Designing a minibinder against a RidA family protein

The target is a RidA family protein from Pseudomonadota.

Target sequence: MSAKPPLSPARVVGNLVFTSGQLARGADGAIVAGGIEAQAKQVMANLAEVLADNGCTPADVVKVTAWLTDASYGAAFNAAYREVFGEPYPARSTVVSGLLAPDALIEVEAIALKP

Starting binder sequence: GLSVREILKRVLREAFLGGLTDKQLEGFYTINRVVLAAEKGDEDALKEFKKNKDKYKDSFKKFVKEAVKKIGDKEFIKMLKELAKILDKLLS

The predicted pose of the binder on its target:
Amino acid sequence: MSAKPPLSPARVVGNLVFTSGQLARGADGAIVAGGIEAQAKQVMANLAEVLADNGCTPADVVKVTAWLTDASYGAAFNAAYREVFGEPYPARSTVVSGLLAPDALIEVEAIALKP
Amino acid sequence: GLSVREILKRVLREAFLGGLTDKQLEGFYTINRVVLAAEKGDEDALKEFKKNKDKYKDSFKKFVKEAVKKIGDKEFIKMLKELAKILDKLLS
Repeated sequence: MSAKPPLSPARVVGNLVFTSGQLARGADGAIVAGGIEAQAKQVMANLAEVLADNGCTPADVVKVTAWLTDASYGAAFNAAYREVFGEPYPARSTVVSGLLAPDALIEVEAIALKP
Repeated sequence: GLSVREILKRVLREAFLGGLTDKQLEGFYTINRVVLAAEKGDEDALKEFKKNKDKYKDSFKKFVKEAVKKIGDKEFIKMLKELAKILDKLLS
């Protein structure tokens, strides 16, 4: 119902793909239930979809920025992160911050280099 | 029916949430790049993909085997079969 937010899922500049921040929204658009473990898994799936739309895989990602609403969520985030990325891992910033979406515990964005 | 891009998005989502690893998804990412090249009319990219078609078809088959093990849903399997036909057509 509400207006489309003024953002692109990704922008491409040369060979670089910049994704918007991904939230743990399921197919219905709502933040998924199940706490940080479920949300981290969903966020990574959503990120992979945006990357795939632009011809990239997680292996093409060079930088990740993650916002967690609580420092205690770091271990669950790292577990989901290891399932998605491998050596050499992207450069990464992870910080504690409030998020604008209700019920969201995690937001992740990426920069990828097109192969 | 669903567009090729929508099929790709749904297959990726289900496979990813179904617990397939990055290595197990390699074959999916390959077909995704072939489809993107075809949609862009990138004939040079398609020629390069065709040079290695057996490798890419084998990689996709490996993905399908792993995906079917984890996701037995009939509709998902139907989408995998549609992607296989698309890959055969694009690399023919």

All structures and binding effects described here are computed predictions, and only experiments could confirm them.

The first step changes Phe16 in the binder's first helix to valine, and with Phe16Val predicted binding is about the same. The aromatic ring lies against target Met44, Ala45, Ala48 and Val84, while valine reaches only Ala45. The wider hydrophobic coverage therefore seems to add little. The starting design is kept.

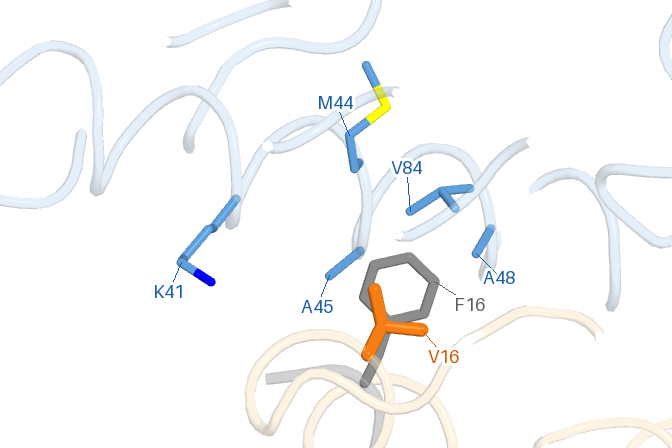
Phe16Val near target Met44, Ala45, Ala48 and Val84, with the old side chain gray, the new one orange and target residues blue. Throughout, dashed lines are the polar contacts of just the one model drawn; the description keeps to bonds found in a majority of the models.

Arg13Asn, on the same helix, makes predicted binding much weaker. Arginine rests against target Glu49 and forms a salt bridge with it, whereas with asparagine the binder cannot be placed reliably. The short amide may lack the reach this position needs.

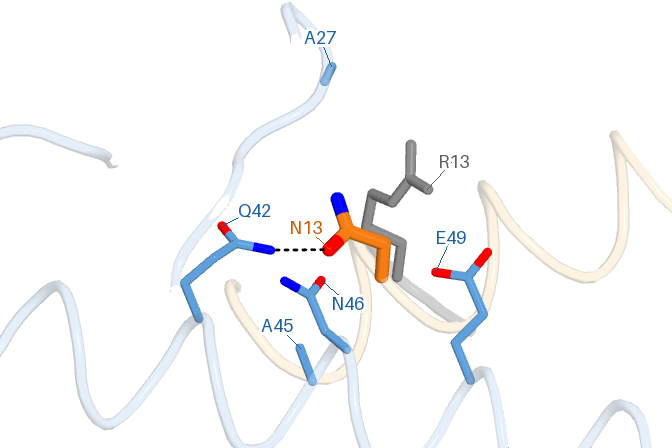
Arg13Asn beside target Gln42, Ala45, Asn46 and Glu49.

With Arg13Phe, the modelled interface deteriorates sharply, and again no dependable binding arrangement emerges. Phenylalanine offers bulk but has neither a charge nor a hydrogen-bonding group for target Glu49, which suggests that size alone is insufficient here.

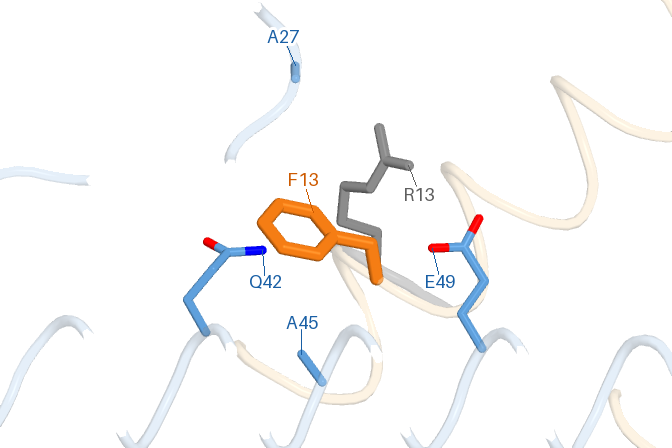
Arg13Phe beside target Gln42, Ala45 and Glu49.

Next comes Arg13Gln, and predicted binding is stronger. In place of the salt bridge, glutamine hydrogen bonds to target Gln42, Asn46 and Glu49 and lies against Ala45. Its amide can both donate and accept hydrogen bonds, and being one methylene longer than asparagine probably brings these partners within range. This becomes the best design so far.

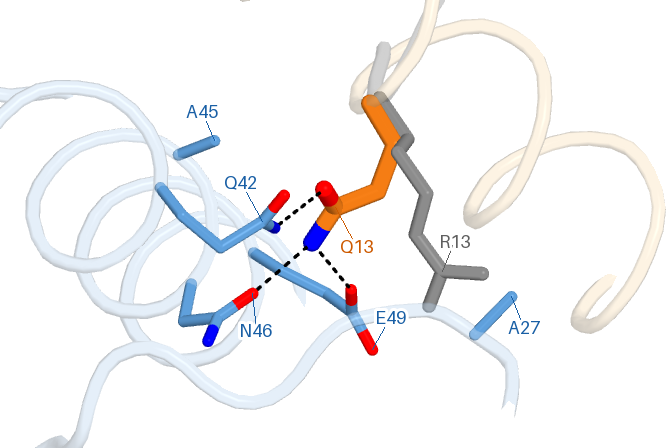
Arg13Gln beside target Gln42, Ala45, Asn46 and Glu49.

On the binder's second helix, Arg33Gln causes a large deterioration of the modelled interface. In the best design so far, this arginine hydrogen bonds to the backbone of target Gly55 and pairs with the charge of Asp60. Glutamine, shorter and neutral, holds no lasting contact. Binder Tyr29 picks up target Pro58, apparently too little to compensate, and Arg33 stays.

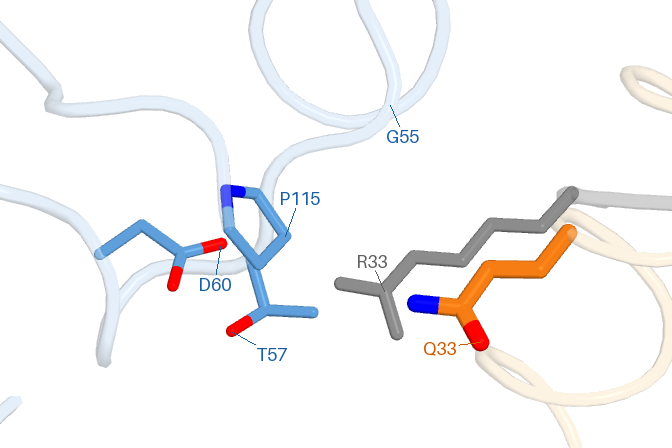
Arg33Gln near target Gly55, Thr57 and Asp60.

Lys9Arg, in the first helix, improves the modelled interface. At this stage the lysine only leans on target Glu49. Arginine keeps that contact and also reaches target Asp53, forming a salt bridge, although binder Leu12 loses touch with Glu49. The longer side chain and broad guanidinium group plausibly suit this acidic surface. Arg9 is carried forward with Gln13.

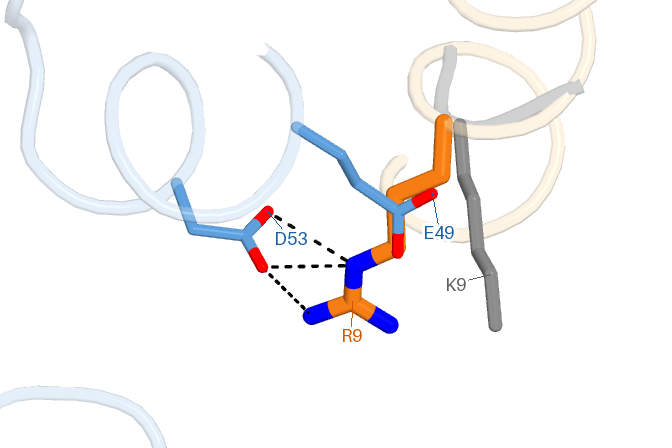
Lys9Arg with target Glu49 and Asp53.

The next step combines Arg5Lys, Phe16Gln, Asn32Ala and Leu36Met, and predicted binding is far weaker. Beforehand, binder Arg5 bonds to both the side chain and backbone of target Asp53, and binder Phe16 covers a hydrophobic patch. On the second helix, Asn32 hydrogen bonds to the backbone of target Ala52, while Leu36 skims target residues 52 to 55. The variant has no reliable placement, so the loss cannot be assigned to any one change.

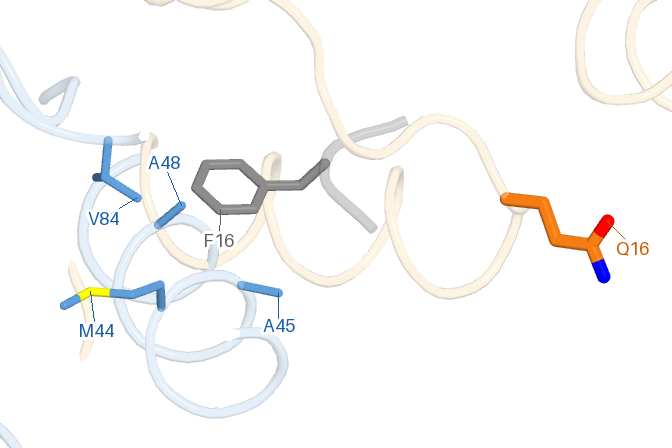
Phe16Gln, overlaid on the earlier design's pose, near target Met44, Ala45, Ala48 and Val84.

When Arg5Phe, Asn32Phe, Leu36Phe and Lys40Gly are made together, the modelled interface deteriorates severely. Removing binder Lys40 might ease repulsion from nearby target Lys114, but glycine tends to destabilize helices, and rings at binder positions 5 and 32 cannot supply the polar bonds to target Asp53 and Ala52. These remain possibilities, since the model gives no trustworthy arrangement.

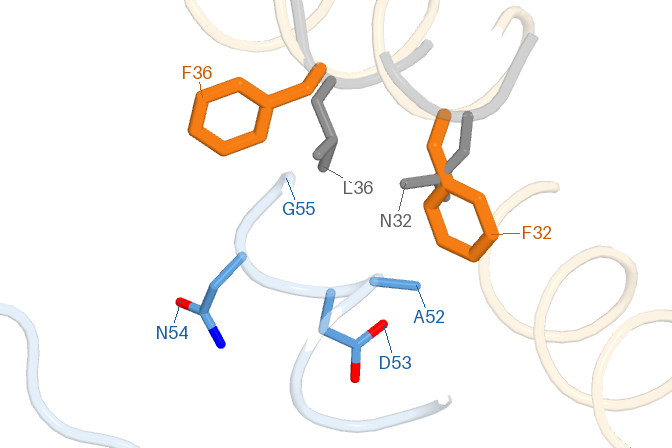
Leu36Phe and Asn32Phe, overlaid on the earlier design's pose, near target Ala52, Asp53, Asn54 and Gly55.

Tried alone, Arg5Lys weakens predicted binding. Lysine keeps the positive charge near the start of the first helix but maintains neither the salt bridge nor the backbone hydrogen bond to target Asp53. Binder Arg9 also fits less closely against that aspartate, while binder Leu12 and Tyr29 gain contacts. Guanidinium, with its several donors, seems better able than a single amino group to engage side chain and backbone at once.

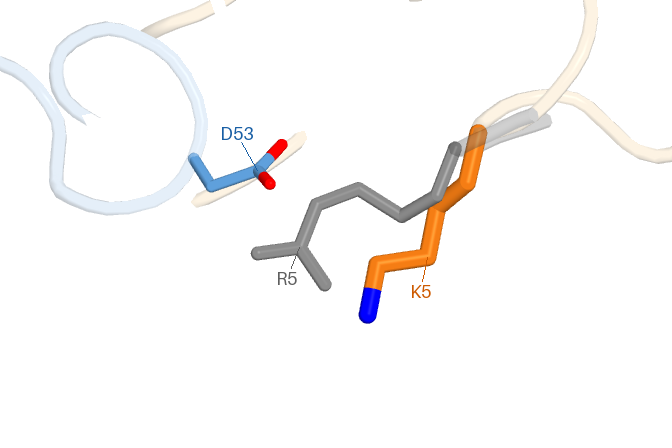
Arg5Lys with target Asp53.

After Arg9Met, predicted binding is much weaker. Methionine still lies along target Glu49, and binder Leu12 regains that residue too, but the packing and salt bridge with target Asp53 disappear. A long nonpolar chain apparently reproduces only part of what arginine does here.

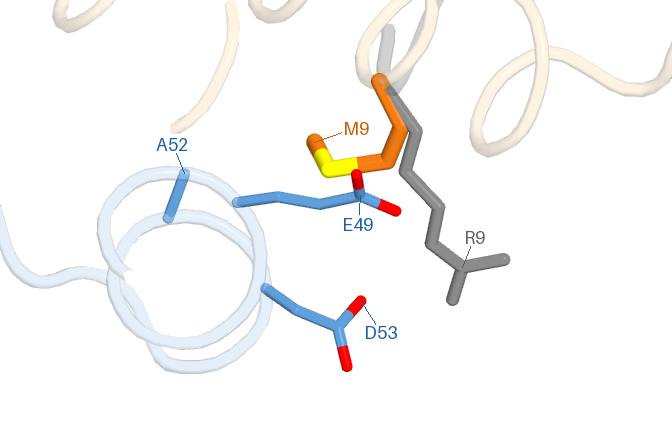
Arg9Met near target Glu49, Ala52 and Asp53.

Asn32Ala on its own makes the modelled interface deteriorate greatly. Asparagine sits against target Ala52 and hydrogen bonds to its backbone. A methyl side chain cannot make that bond, and the variant finds no convincing position on the target, suggesting that the amide helps anchor the second helix. This change could have been enough to spoil the earlier combination containing it, though its companions are not thereby shown to be harmless.

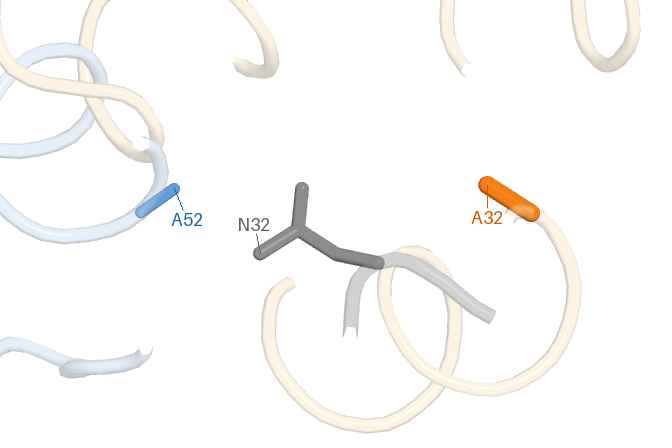
Asn32Ala, overlaid on the earlier design's pose, with target Ala52.

Another step brings together Arg9Lys, Gln13Asn, Phe16Val and Asp73Ser, giving far weaker predicted binding. Binder Lys9 only grazes target Glu49 and Asp53, and binder Asn13 bonds to target Glu49 but misses Gln42 and Asn46. The valine touches only target Ala45, loop position 73 has no persistent contact either way, and binder Tyr29 gains target Pro58. Given the earlier single changes, the shorter side chains at positions 9 and 13 are the likeliest causes.

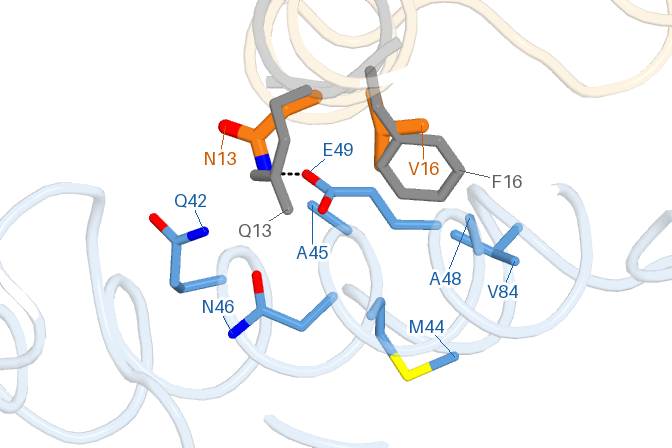
Gln13Asn and Phe16Val near target Gln42, Ala45, Asn46, Glu49 and Val84.

With Arg5Phe, Asp22Tyr, Tyr29Val and Asn32Tyr, the modelled interface deteriorates markedly. The set removes the polar groups that bond to target Asp53 and Ala52, shrinks the side chain resting on target Thr57, and puts a ring where binder Asp22 lightly brushes target Val84. The resulting complex is too uncertain to separate these effects, although position 32 has already proved sensitive.

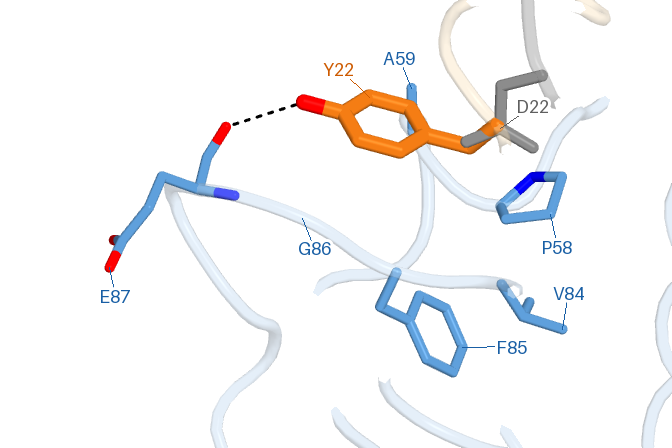
Asp22Tyr near target Pro58, Ala59, Val84 and Glu87.

Arg9Tyr leaves predicted binding much weaker. The salt bridge to target Asp53 is no longer possible, and the binder has no well-defined placement. Taken with methionine and lysine, this suggests that position 9 benefits from both the charge and the shape of arginine.

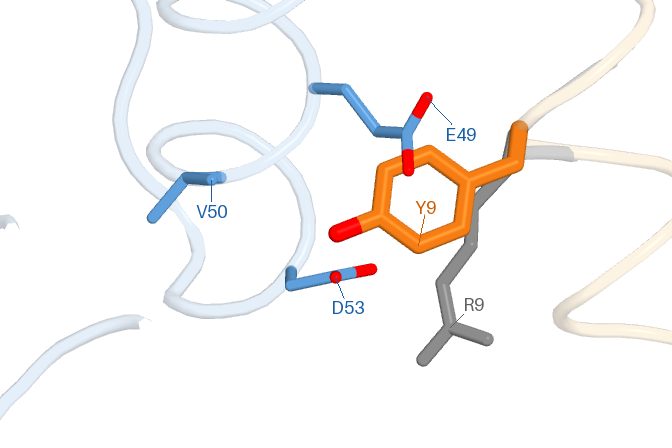
Arg9Tyr, overlaid on the earlier design's pose, near target Glu49, Val50 and Asp53.

Phe16Val is now tried alongside binder Gln13 and Arg9, and predicted binding is essentially unchanged. Contact again narrows to target Ala45, while binder Asp22 and Tyr29 settle against target Pro58, perhaps offsetting the loss. The best design so far keeps its phenylalanine.

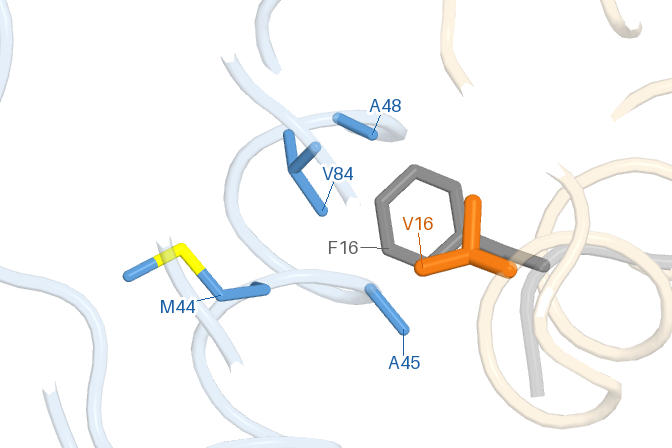
Phe16Val near target Met44, Ala45, Ala48 and Val84.

With Asp22Thr, near the start of the second helix, the modelled interface improves. Aspartate hardly meets target Val84, whereas threonine hydrogen bonds to its backbone. A neutral hydroxyl can donate a hydrogen bond as a carboxylate cannot, which may explain the gain. Elsewhere, binder Leu12 and Tyr29 gain target Glu49 and Pro58 respectively, and binder Arg9 loses its close packing with target Asp53. Thr22 is carried forward.

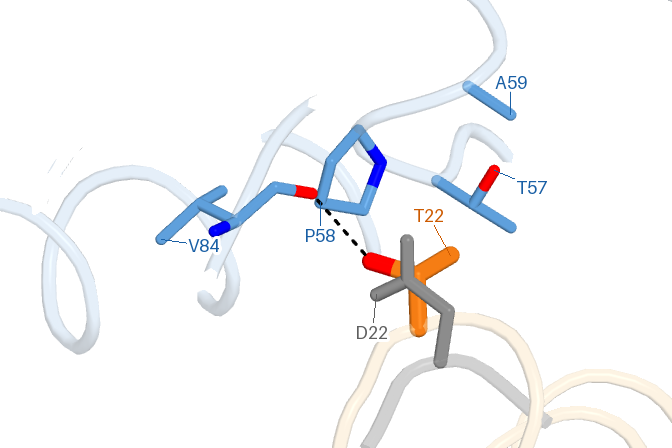
Asp22Thr near target Thr57, Pro58, Ala59 and Val84.

The next step combines Glu14Ala, Phe16Val, Ile31Leu and Lys47Ala, and predicted binding is stronger. Binder positions 14, 31 and 47, in the first, second and third helices, have no lasting contact with the target before or after. Valine again keeps only target Ala45, binder Thr22 gains target Pro58, and binder Arg9 loses its salt bridge to target Asp53. These contacts do not explain the gain. Alanine and leucine favor helices and might steady the fold, but no single change can be credited. All four are kept.

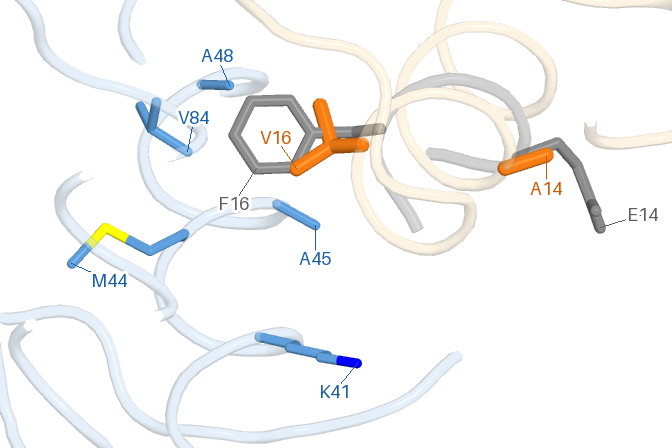
Phe16Val and Glu14Ala, with target Lys41, Met44, Ala45, Ala48 and Val84.

Arg5Phe by itself leaves predicted binding about level. The salt bridge to target Asp53 goes and the ring finds no regular partner, while binder Tyr29 gains target Ala52. This contrasts with the cost of lysine earlier. By now the arginine no longer bonds to the backbone of target Asp53, so there may be less to lose, but the contacts do not settle the matter. Arg5 is retained.

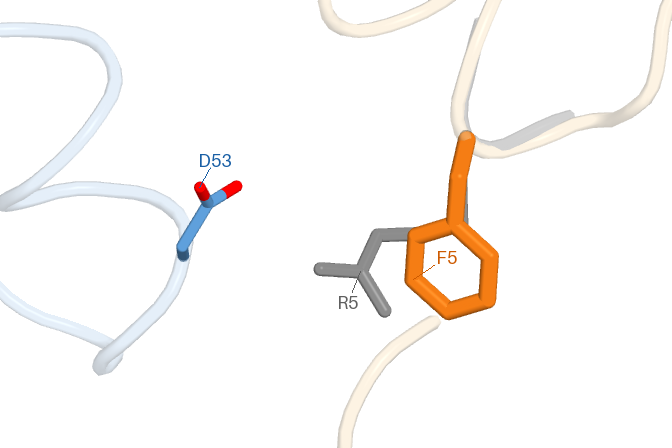
Arg5Phe with target Asp53.

The best design overall carries Lys9Arg, Arg13Gln, Glu14Ala, Phe16Val, Asp22Thr, Ile31Leu and Lys47Ala. Its predicted binding is far stronger than that of the starting design, and its interface is modelled with confidence.

Final binder sequence: GLSVREILRRVLQAAVLGGLTTKQLEGFYTLNRVVLAAEKGDEDALAEFKKNKDKYKDSFKKFVKEAVKKIGDKEFIKMLKELAKILDKLLS

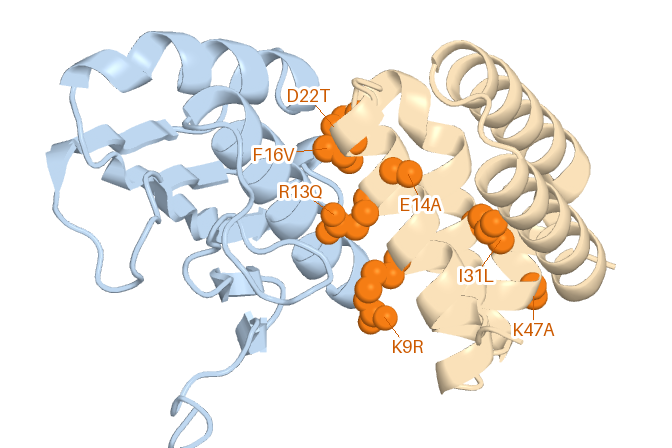
The final complex, with the target pale blue, the binder pale orange and side chains that differ from the start as orange spheres.

Against this target, the predictions favor two binder helices bearing precisely placed polar groups. On the first, position 13 does best with glutamine, which reaches target Gln42, Asn46 and Glu49. Arginine is preferred at position 9, beside target Glu49 and Asp53, although its salt bridge is absent from the final model. At position 5 arginine outperforms lysine, yet phenylalanine is tolerated in the final background. Binder Leu12, Val16 and Leu17 supply nonpolar packing along the target helix from Lys41 to Glu49, and position 16 needs no large ring.

On the second helix, the predictions favor side chains that can hydrogen bond to the target's backbone: Thr22 for target Val84 and Asn32 for target Ala52. Binder Arg33 is also worth keeping, though it finally only rests against target Gly55, while binder Tyr29 covers target Thr57 and Pro58. The changes to avoid, according to the models, are asparagine or phenylalanine at binder position 13, methionine or tyrosine at 9, alanine at 32 and glutamine at 33. Aromatic residues at 32 also look unfavorable, but they appear only in combination with other changes.